Designing a minibinder against glutaredoxin-1

The target was glutaredoxin-1 from Saccharomycetales: MVSQETIKHVKDLIAENEIFVASKTYCPYCHAALNTLFEKLKVPRSKVLVLQLNDMKEGADIQAALYEINGQRTVPNIYINGKHIGGNDDLQELRETGELEELLEPILAN

The starting binder was: SLEIKKELLEVIEELLIVVPKKEPEFQKMAKELEKMKAKVKSIPLEELKKLVDIVMDMDMIYYEGIKKGKLSEEFKETYKKFEELFEKVMAAQ

This is the structural model for those sequences.
């Protein structure tokens, strides 16, 4: 069972960062999501906390904590302004409707 | 290189030994590992990146086990070795 200490830590990271992405370096769906944010929508790297979970000792616990918090087992696991967006399919759907640009507007204005 | 194929086969065999096969979801992981082992033997080195979907399917099962707290330390360490090696496979492609 994932510790409450880990769950609190992950919730704090989500709250402290305008954009939070739990990722794995080898995951093509993570690459697509990050490319959309960084290259297509030009979100500054300083605005996004990216956790490459496979490169972190605590990465498995973080991924399990996200599963406990929001029910998503997979990467990418994306939050914008503390709201759970979901995975890459969810992000691309928001982009296709123009809603992603609207969510990002206050982040990009700063 | 042929060395990375050999290493990958070795870690897959280690995982097959330690995967908790009593649990139904991990029986599925064992089947994915056997499928992956067969493909590593049969496909060219430059096509190993195509195995990523099998890895992502196993990843979903793995983190279900992490959340539940059922997994041995040996299995968790072996899975981490597998991920590190697969990252090298993807980086070399």
């Amino acid at each position: 069972m994932v510790s409450q200490e880990t769950i609190k830590h992950v919730k704090d990271l989500i709250a402290e960062n305008e954009i939070f992405v739990a990722s794995k370096t080898y995951c093509p769906y993570c690459h697509a999501a990050l490319n959309t944010l960084f290259e297509k929508l030009k979100v500054p790297r300083s605005k996004v906390l990216v956790l490459q979970l496979n490169d972190m000792k605590e990465g498995a616990d973080i991924q399990a904590a996200l599963y406990e918090i929001n029910g998503q087992r997979t990467v990418p696991n994306i939050y914008i302004n503390g709201k759970h967006i979901g995975g890459n399919d969810d992000l691309q759907e928001l982009r296709e409707t123009g809603e992603l640009e609207e969510l990002l507007e206050p982040i990009l204005a700063n | 290189s042929l060395e990375i194929k050999k290493e990958l086969l070795e870690v897959i065999e280690e995982l097959l030994i330690v995967v908790p096969k009593k649990e139904p979801e991990f029986q599925k992981m064992a089947k994915e590992l056997e499928k992956m082992k067969a493909k590593v033997k049969s496909i060219p080195l430059e096509e190993l990146k195509k195995l990523v979907d099998i890895v992502m399917d196993m990843d979903m099962i793995y983190y279900e086990g992490i959340k539940k707290g059922k997994l041995s330390e040996e299995f968790k360490e072996t899975y981490k070795k597998f991920e590190e090696l697969f990252e090298k496979v993807m980086a070399a492609q």

Nothing was measured at the bench; every structure and every effect on binding was a computed prediction.

1. The p.Asp59Leu/p.Lys68Leu variant lost predicted binding strength against the starting design, our first reference. On binder helix 3, Asp59 had formed a salt bridge with target Lys24 and a hydrogen bond with target Gln63, while Lys68 only grazed the target. Leucine could supply neither bond, a plausible cause, although the variant could not be placed reliably and neither mutation was tested alone.

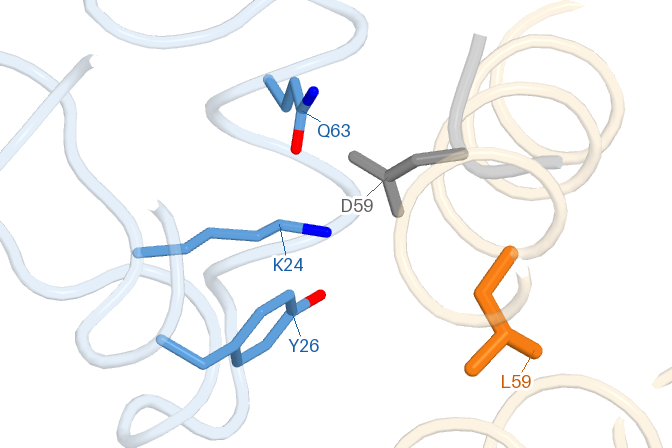
The p.Asp59Leu mutation, overlaid on the reference pose near target Lys24 and Gln63, with the old side chain gray, the new orange and target residues blue. Dashes in these pictures mark polar contacts in a single prediction; the description keeps to bonds found in a majority of the models.

2. With p.Tyr63Arg, modelled target engagement was reduced. Binder Tyr63, on helix 3, had hydrogen-bonded to target Lys24 and Gln63 and rested against Ala60 and Gln63. No dependable pose emerged, but a positive charge near Lys24 may have been unwelcome.

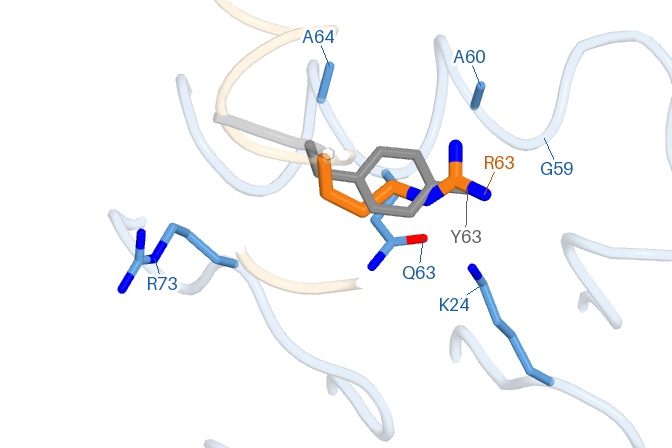
The p.Tyr63Arg mutation, overlaid on the reference pose near target Lys24, Ala60 and Gln63.

3. The p.Met60Ala/p.Lys67Ala variant was predicted to bind more tightly and became the reference. On helix 3, Ala60 kept methionine's contact with target Arg73 but not Thr74. Ala67 gave up a salt bridge to target Glu68, yet lay against Ala64, Tyr67 and Glu68. Elsewhere, binder Glu25 gained a salt bridge to Arg73, and binder Tyr63 lost its hydrogen bond to target Gln63. Smaller side chains perhaps let the helix settle better, though neither mutation could be credited separately.

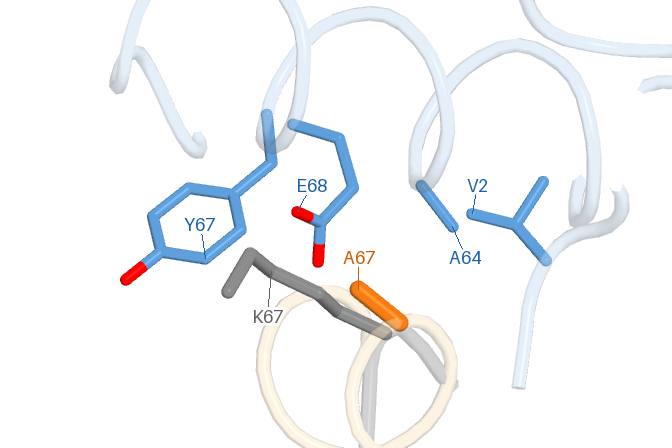
The p.Lys67Ala mutation beside target Ala64, Tyr67 and Glu68.

4. Next came p.Ile17Glu/p.Tyr79Trp: a better predicted binder, and the new reference. Neither position, on helices 1 and 4 respectively, touched the target steadily before or after, so direct contacts did not explain the gain. Binder Asp59 and Tyr63 engaged target Lys24 more fully, while the Glu25 salt bridge disappeared, as did a hydrogen bond from binder Glu64 to target Tyr67.

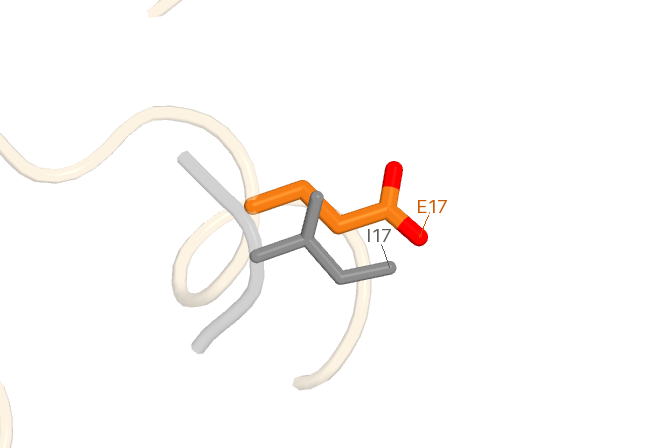
The p.Ile17Glu mutation, with no target residue near enough to draw.

5. The computed interaction of p.Glu64Ile/p.Lys68Arg was far weaker than that of the reference. Glu64, on binder helix 3, had lain against target Tyr67 and paired its charge with Arg73; isoleucine merely touched Arg73. Binder Arg68 stayed peripheral, and binder Phe86 lost its packing against target Tyr26. The missing salt bridge seemed the likeliest cause.

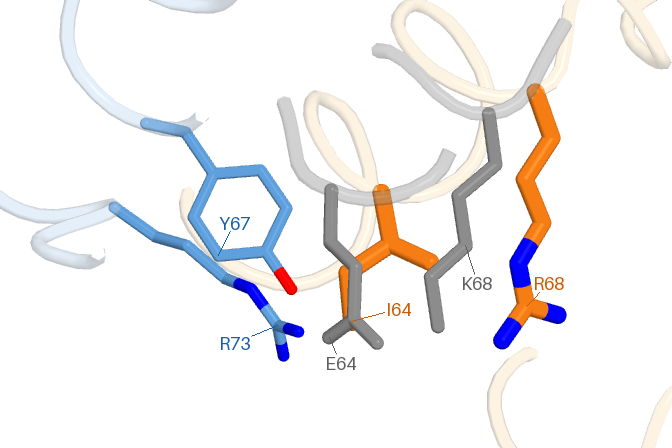
The p.Glu64Ile/p.Lys68Arg mutations with target Tyr67 and Arg73.

6. For p.Asp59Glu/p.Glu64Ser, predicted engagement fell sharply, and no reliable pose was found. Glutamate kept the charge that binder Asp59 had offered target Lys24, but its extra length may have fitted poorly. Serine, meanwhile, could not replace the salt bridge to target Arg73. Either mutation might have been responsible.

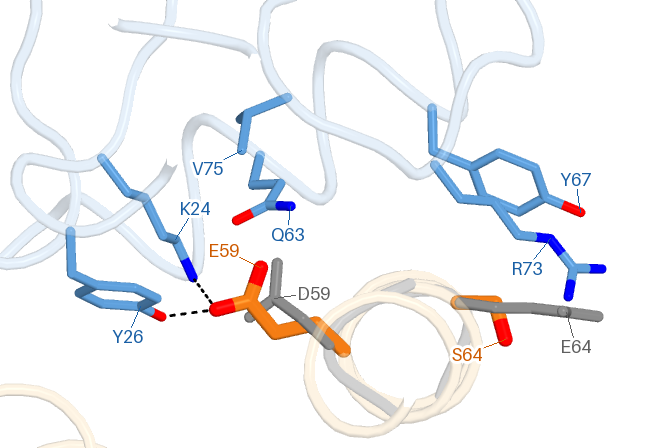
The p.Asp59Glu/p.Glu64Ser mutations with target Lys24, Gln63, Tyr67 and Arg73.

7. The p.Asp59Lys/p.Glu83Leu variant was expected to bind much less tightly. In the reference, Asp59 on helix 3 and Glu83 on helix 4 both formed salt bridges with target Lys24. The variant's pose was uncertain, but removing both acids and adding a lysine probably turned attraction into repulsion.

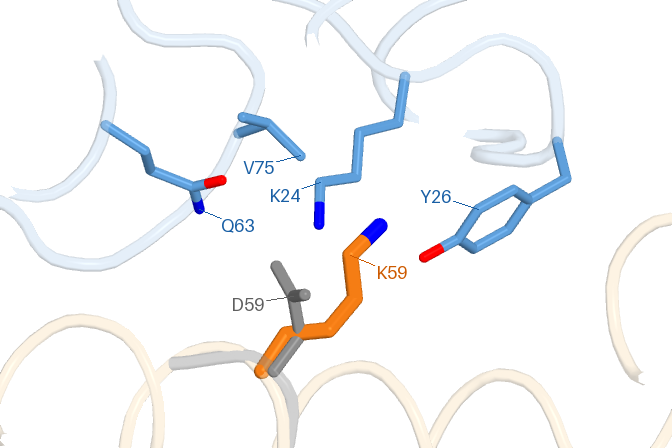
The p.Asp59Lys mutation, overlaid on the reference pose near target Lys24, Tyr26 and Gln63.

8. Then came p.Ile66Lys/p.Met90Arg: a far worse predicted binder, without a trustworthy pose. Binder Ile66, on helix 3, had covered target Ala64, and Met90, on helix 4, had leaned on target Tyr26. Charged side chains presumably suited these nonpolar contacts poorly.

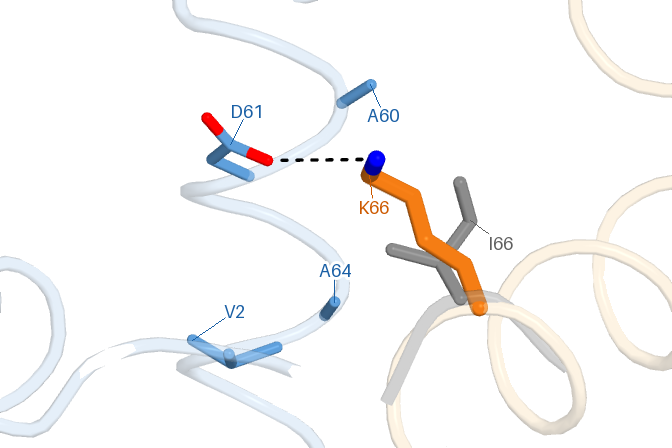
The p.Ile66Lys mutation near target Ala60, Asp61 and Ala64.

9. The p.Tyr63Ser variant gained greatly in predicted strength and became the reference. Serine still touched target Gln63, but gave up tyrosine's hydrogen bond to Lys24 and its packing against Lys24 and Ala60. Binder Glu87 also lost a hydrogen bond to target Asn54. These losses did not explain the gain; perhaps a small residue here let helix 3 sit more comfortably.

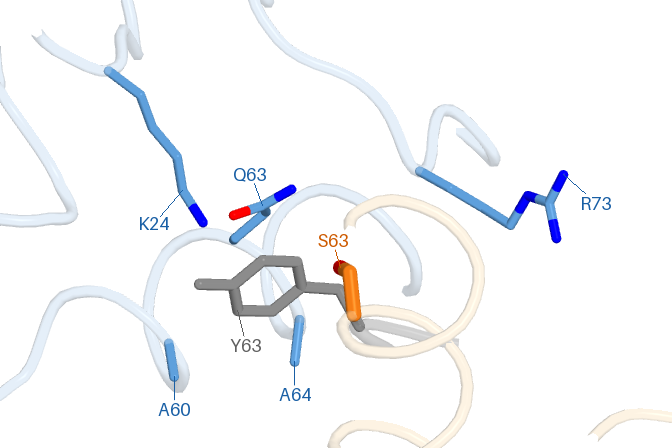
The p.Tyr63Ser mutation near target Lys24, Ala60 and Gln63.

10. With p.Ser63Gln, modelled engagement was greatly reduced. The binder's new glutamine kept the contact with target Gln63 and even added a hydrogen bond to it. Since tyrosine and arginine had also been less favorable than serine, small size seemed to matter more here than hydrogen bonding.

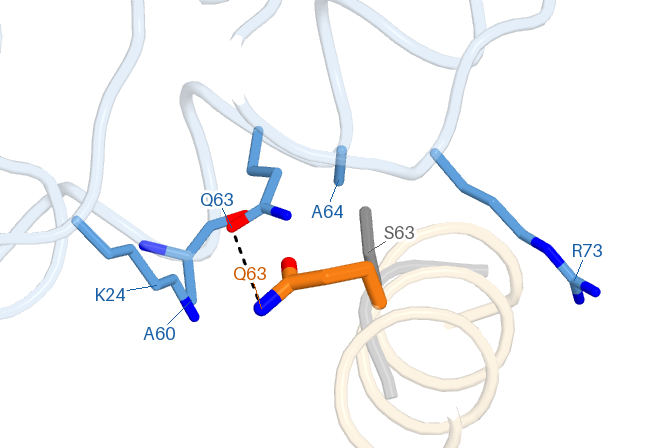
The p.Ser63Gln mutation near target Lys24, Gln63 and Ala64.

11. The p.Gly69Lys/p.Glu83Phe variant was predicted to hold the target far less tightly and could not be positioned with confidence. Gly69, in a binder loop, had only brushed target Met1. Binder Glu83 had paired with target Lys24, hydrogen-bonded to Tyr26 and touched Asn54. Phenylalanine could make neither polar bond, though losing a flexible loop glycine might also have hurt.

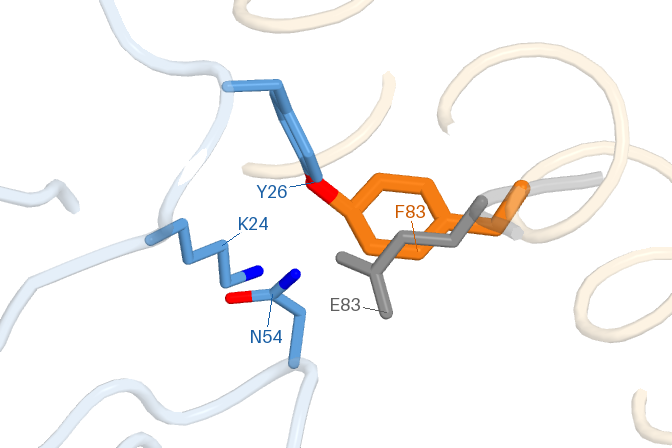
The p.Glu83Phe mutation beside target Lys24, Tyr26 and Asn54.

12. On its own, p.Glu83Met gave a worse predicted binder. Methionine still lay against target Tyr26, but lost the hydrogen bond to it, the salt bridge to Lys24 and the Asn54 contact. Binder Asp59 also stopped packing against Lys24, and binder Glu87 lost its hydrogen bond to target Thr25. This single mutation suggested that nonpolar contact could not stand in for the acid.

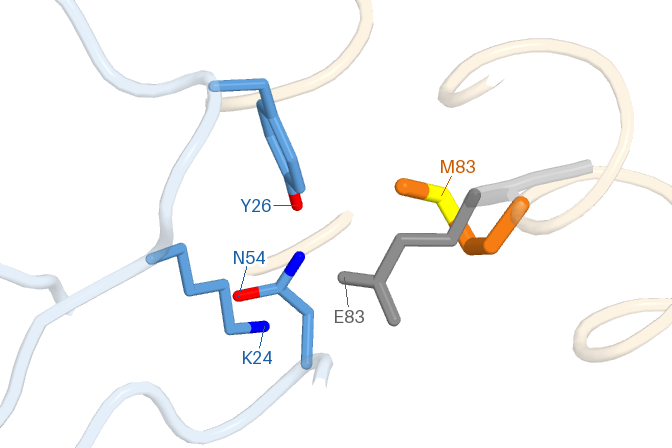
The p.Glu83Met mutation beside target Lys24, Tyr26 and Asn54.

13. The p.Val52Ile/p.Ala67Lys variant roughly matched the reference in computed strength and was not carried forward. On binder helix 3, Ile52 reached target Tyr26 as well as Pro28. Lys67 restored the salt bridge to target Glu68 and made a backbone-to-backbone hydrogen bond with target Val2. The added contacts brought no net benefit, possibly because the two mutations offset each other.

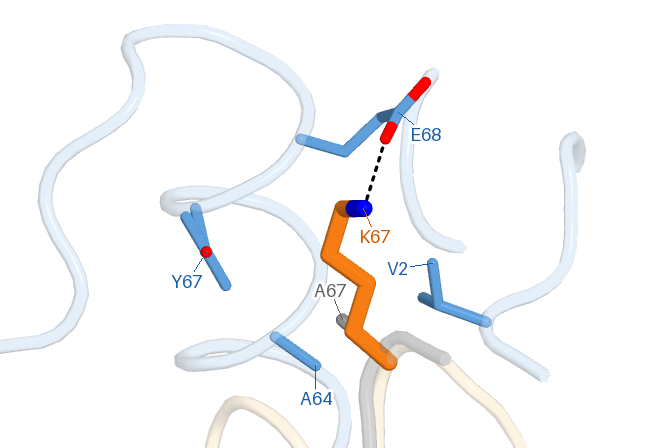
The p.Ala67Lys mutation near target Val2, Tyr67 and Glu68.

14. For p.Lys68Phe/p.Glu83Tyr, predicted engagement dropped steeply, leaving no dependable pose. Binder Lys68 had scarcely met the target, so suspicion fell again on position 83, where tyrosine offered a hydroxyl but no negative charge for target Lys24.

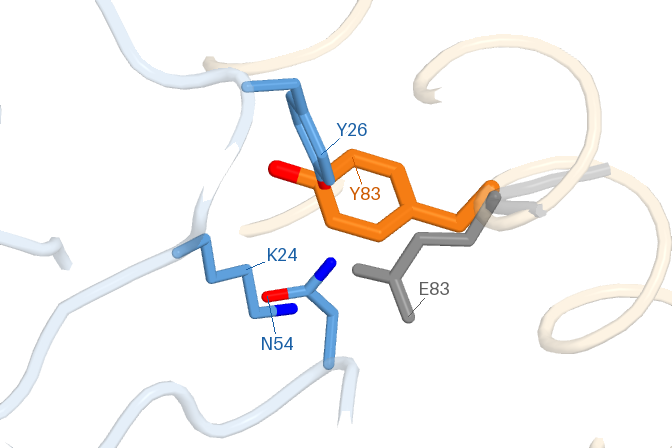
The p.Glu83Tyr mutation, overlaid on the reference pose near target Lys24, Tyr26 and Asn54.

15. The p.Ile61Val/p.Phe86Glu variant was expected to bind far more weakly, and its placement was uncertain. Binder Ile61, on helix 3, had only skimmed target Arg73, as Phe86, on helix 4, had skimmed Tyr26. Such light contacts did not explain the loss; the binder's own packing may have suffered.

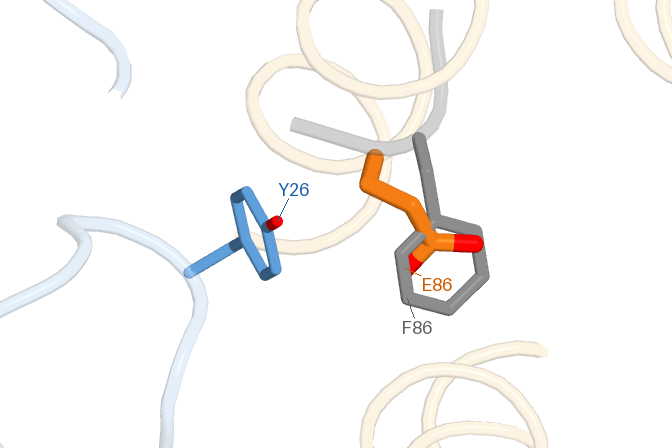
The p.Phe86Glu mutation near target Tyr26.

16. The p.Glu83Ala/p.Phe86Ile pair gave a much worse predicted binder. Both new helix 4 residues touched target Tyr26, and binder Asp59 gained a hydrogen bond to it, but Glu83's polar bonds were gone. Binder Glu64 also lost its packing against target Tyr67 and Arg73, and binder Ile66 came away from Ala64. Losing the acid was again a plausible cause.

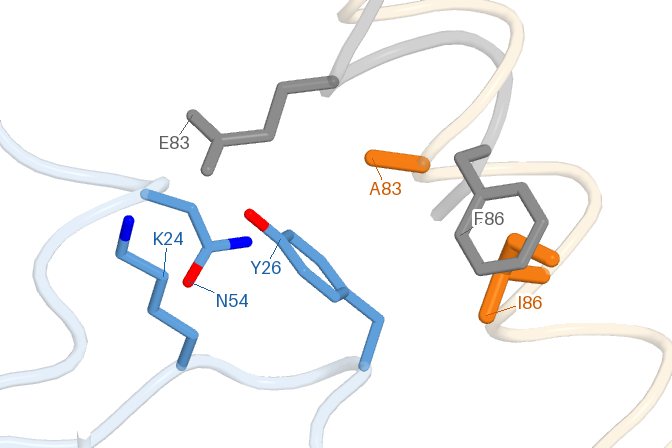
The p.Glu83Ala/p.Phe86Ile mutations with target Lys24, Tyr26 and Asn54.

The best design was variant 9, which carried p.Ile17Glu/p.Met60Ala/p.Tyr63Ser/p.Lys67Ala/p.Tyr79Trp. Its interface was confidently modelled, and it was predicted to bind far better than the start.

Its sequence was: SLEIKKELLEVIEELLEVVPKKEPEFQKMAKELEKMKAKVKSIPLEELKKLVDIVMDMDAIYSEGIAKGKLSEEFKETWKKFEELFEKVMAAQ

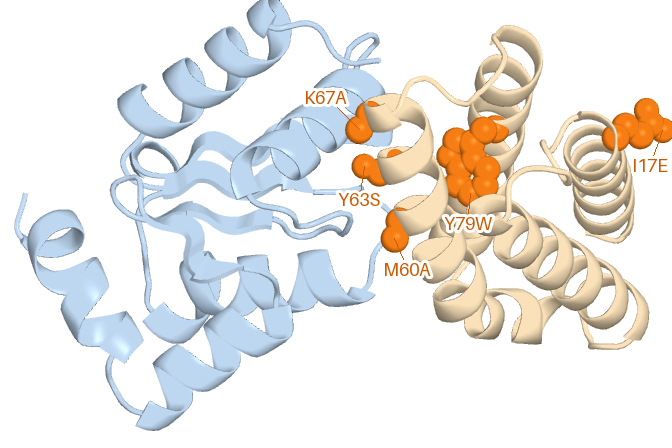
The final complex, with the target pale blue, the binder pale orange and side chains that differ from the start as orange spheres.

So what did this target want? The predictions favored acids on binder helices 3 and 4 facing its positive charges: Asp59 and Glu83 for target Lys24, and Glu64 for target Arg73. The evidence was cleanest for Glu83, the only one of these mutated alone. Around them, the favored design kept nonpolar contacts, with binder Val52 on target Pro28, Met56 and Met90 on Tyr26, and Ile66 on Ala60 and Ala64. Binder Asp53 and Glu87 hydrogen-bonded to target Tyr29 and Thr25 respectively, but were never varied.

The predictions also favored small side chains along binder helix 3, most clearly serine at 63 and more tentatively alanine at 60 and 67. Glu17 and Trp79 helped as a pair, without steady target contact. The changes to avoid were bulk at 63 and loss of the acid at 83 and, judging only from paired mutations, replacing Asp59 or Glu64 or putting charges at 66, 86 or 90. An extra hydrogen bond or salt bridge did not by itself ensure stronger predicted binding.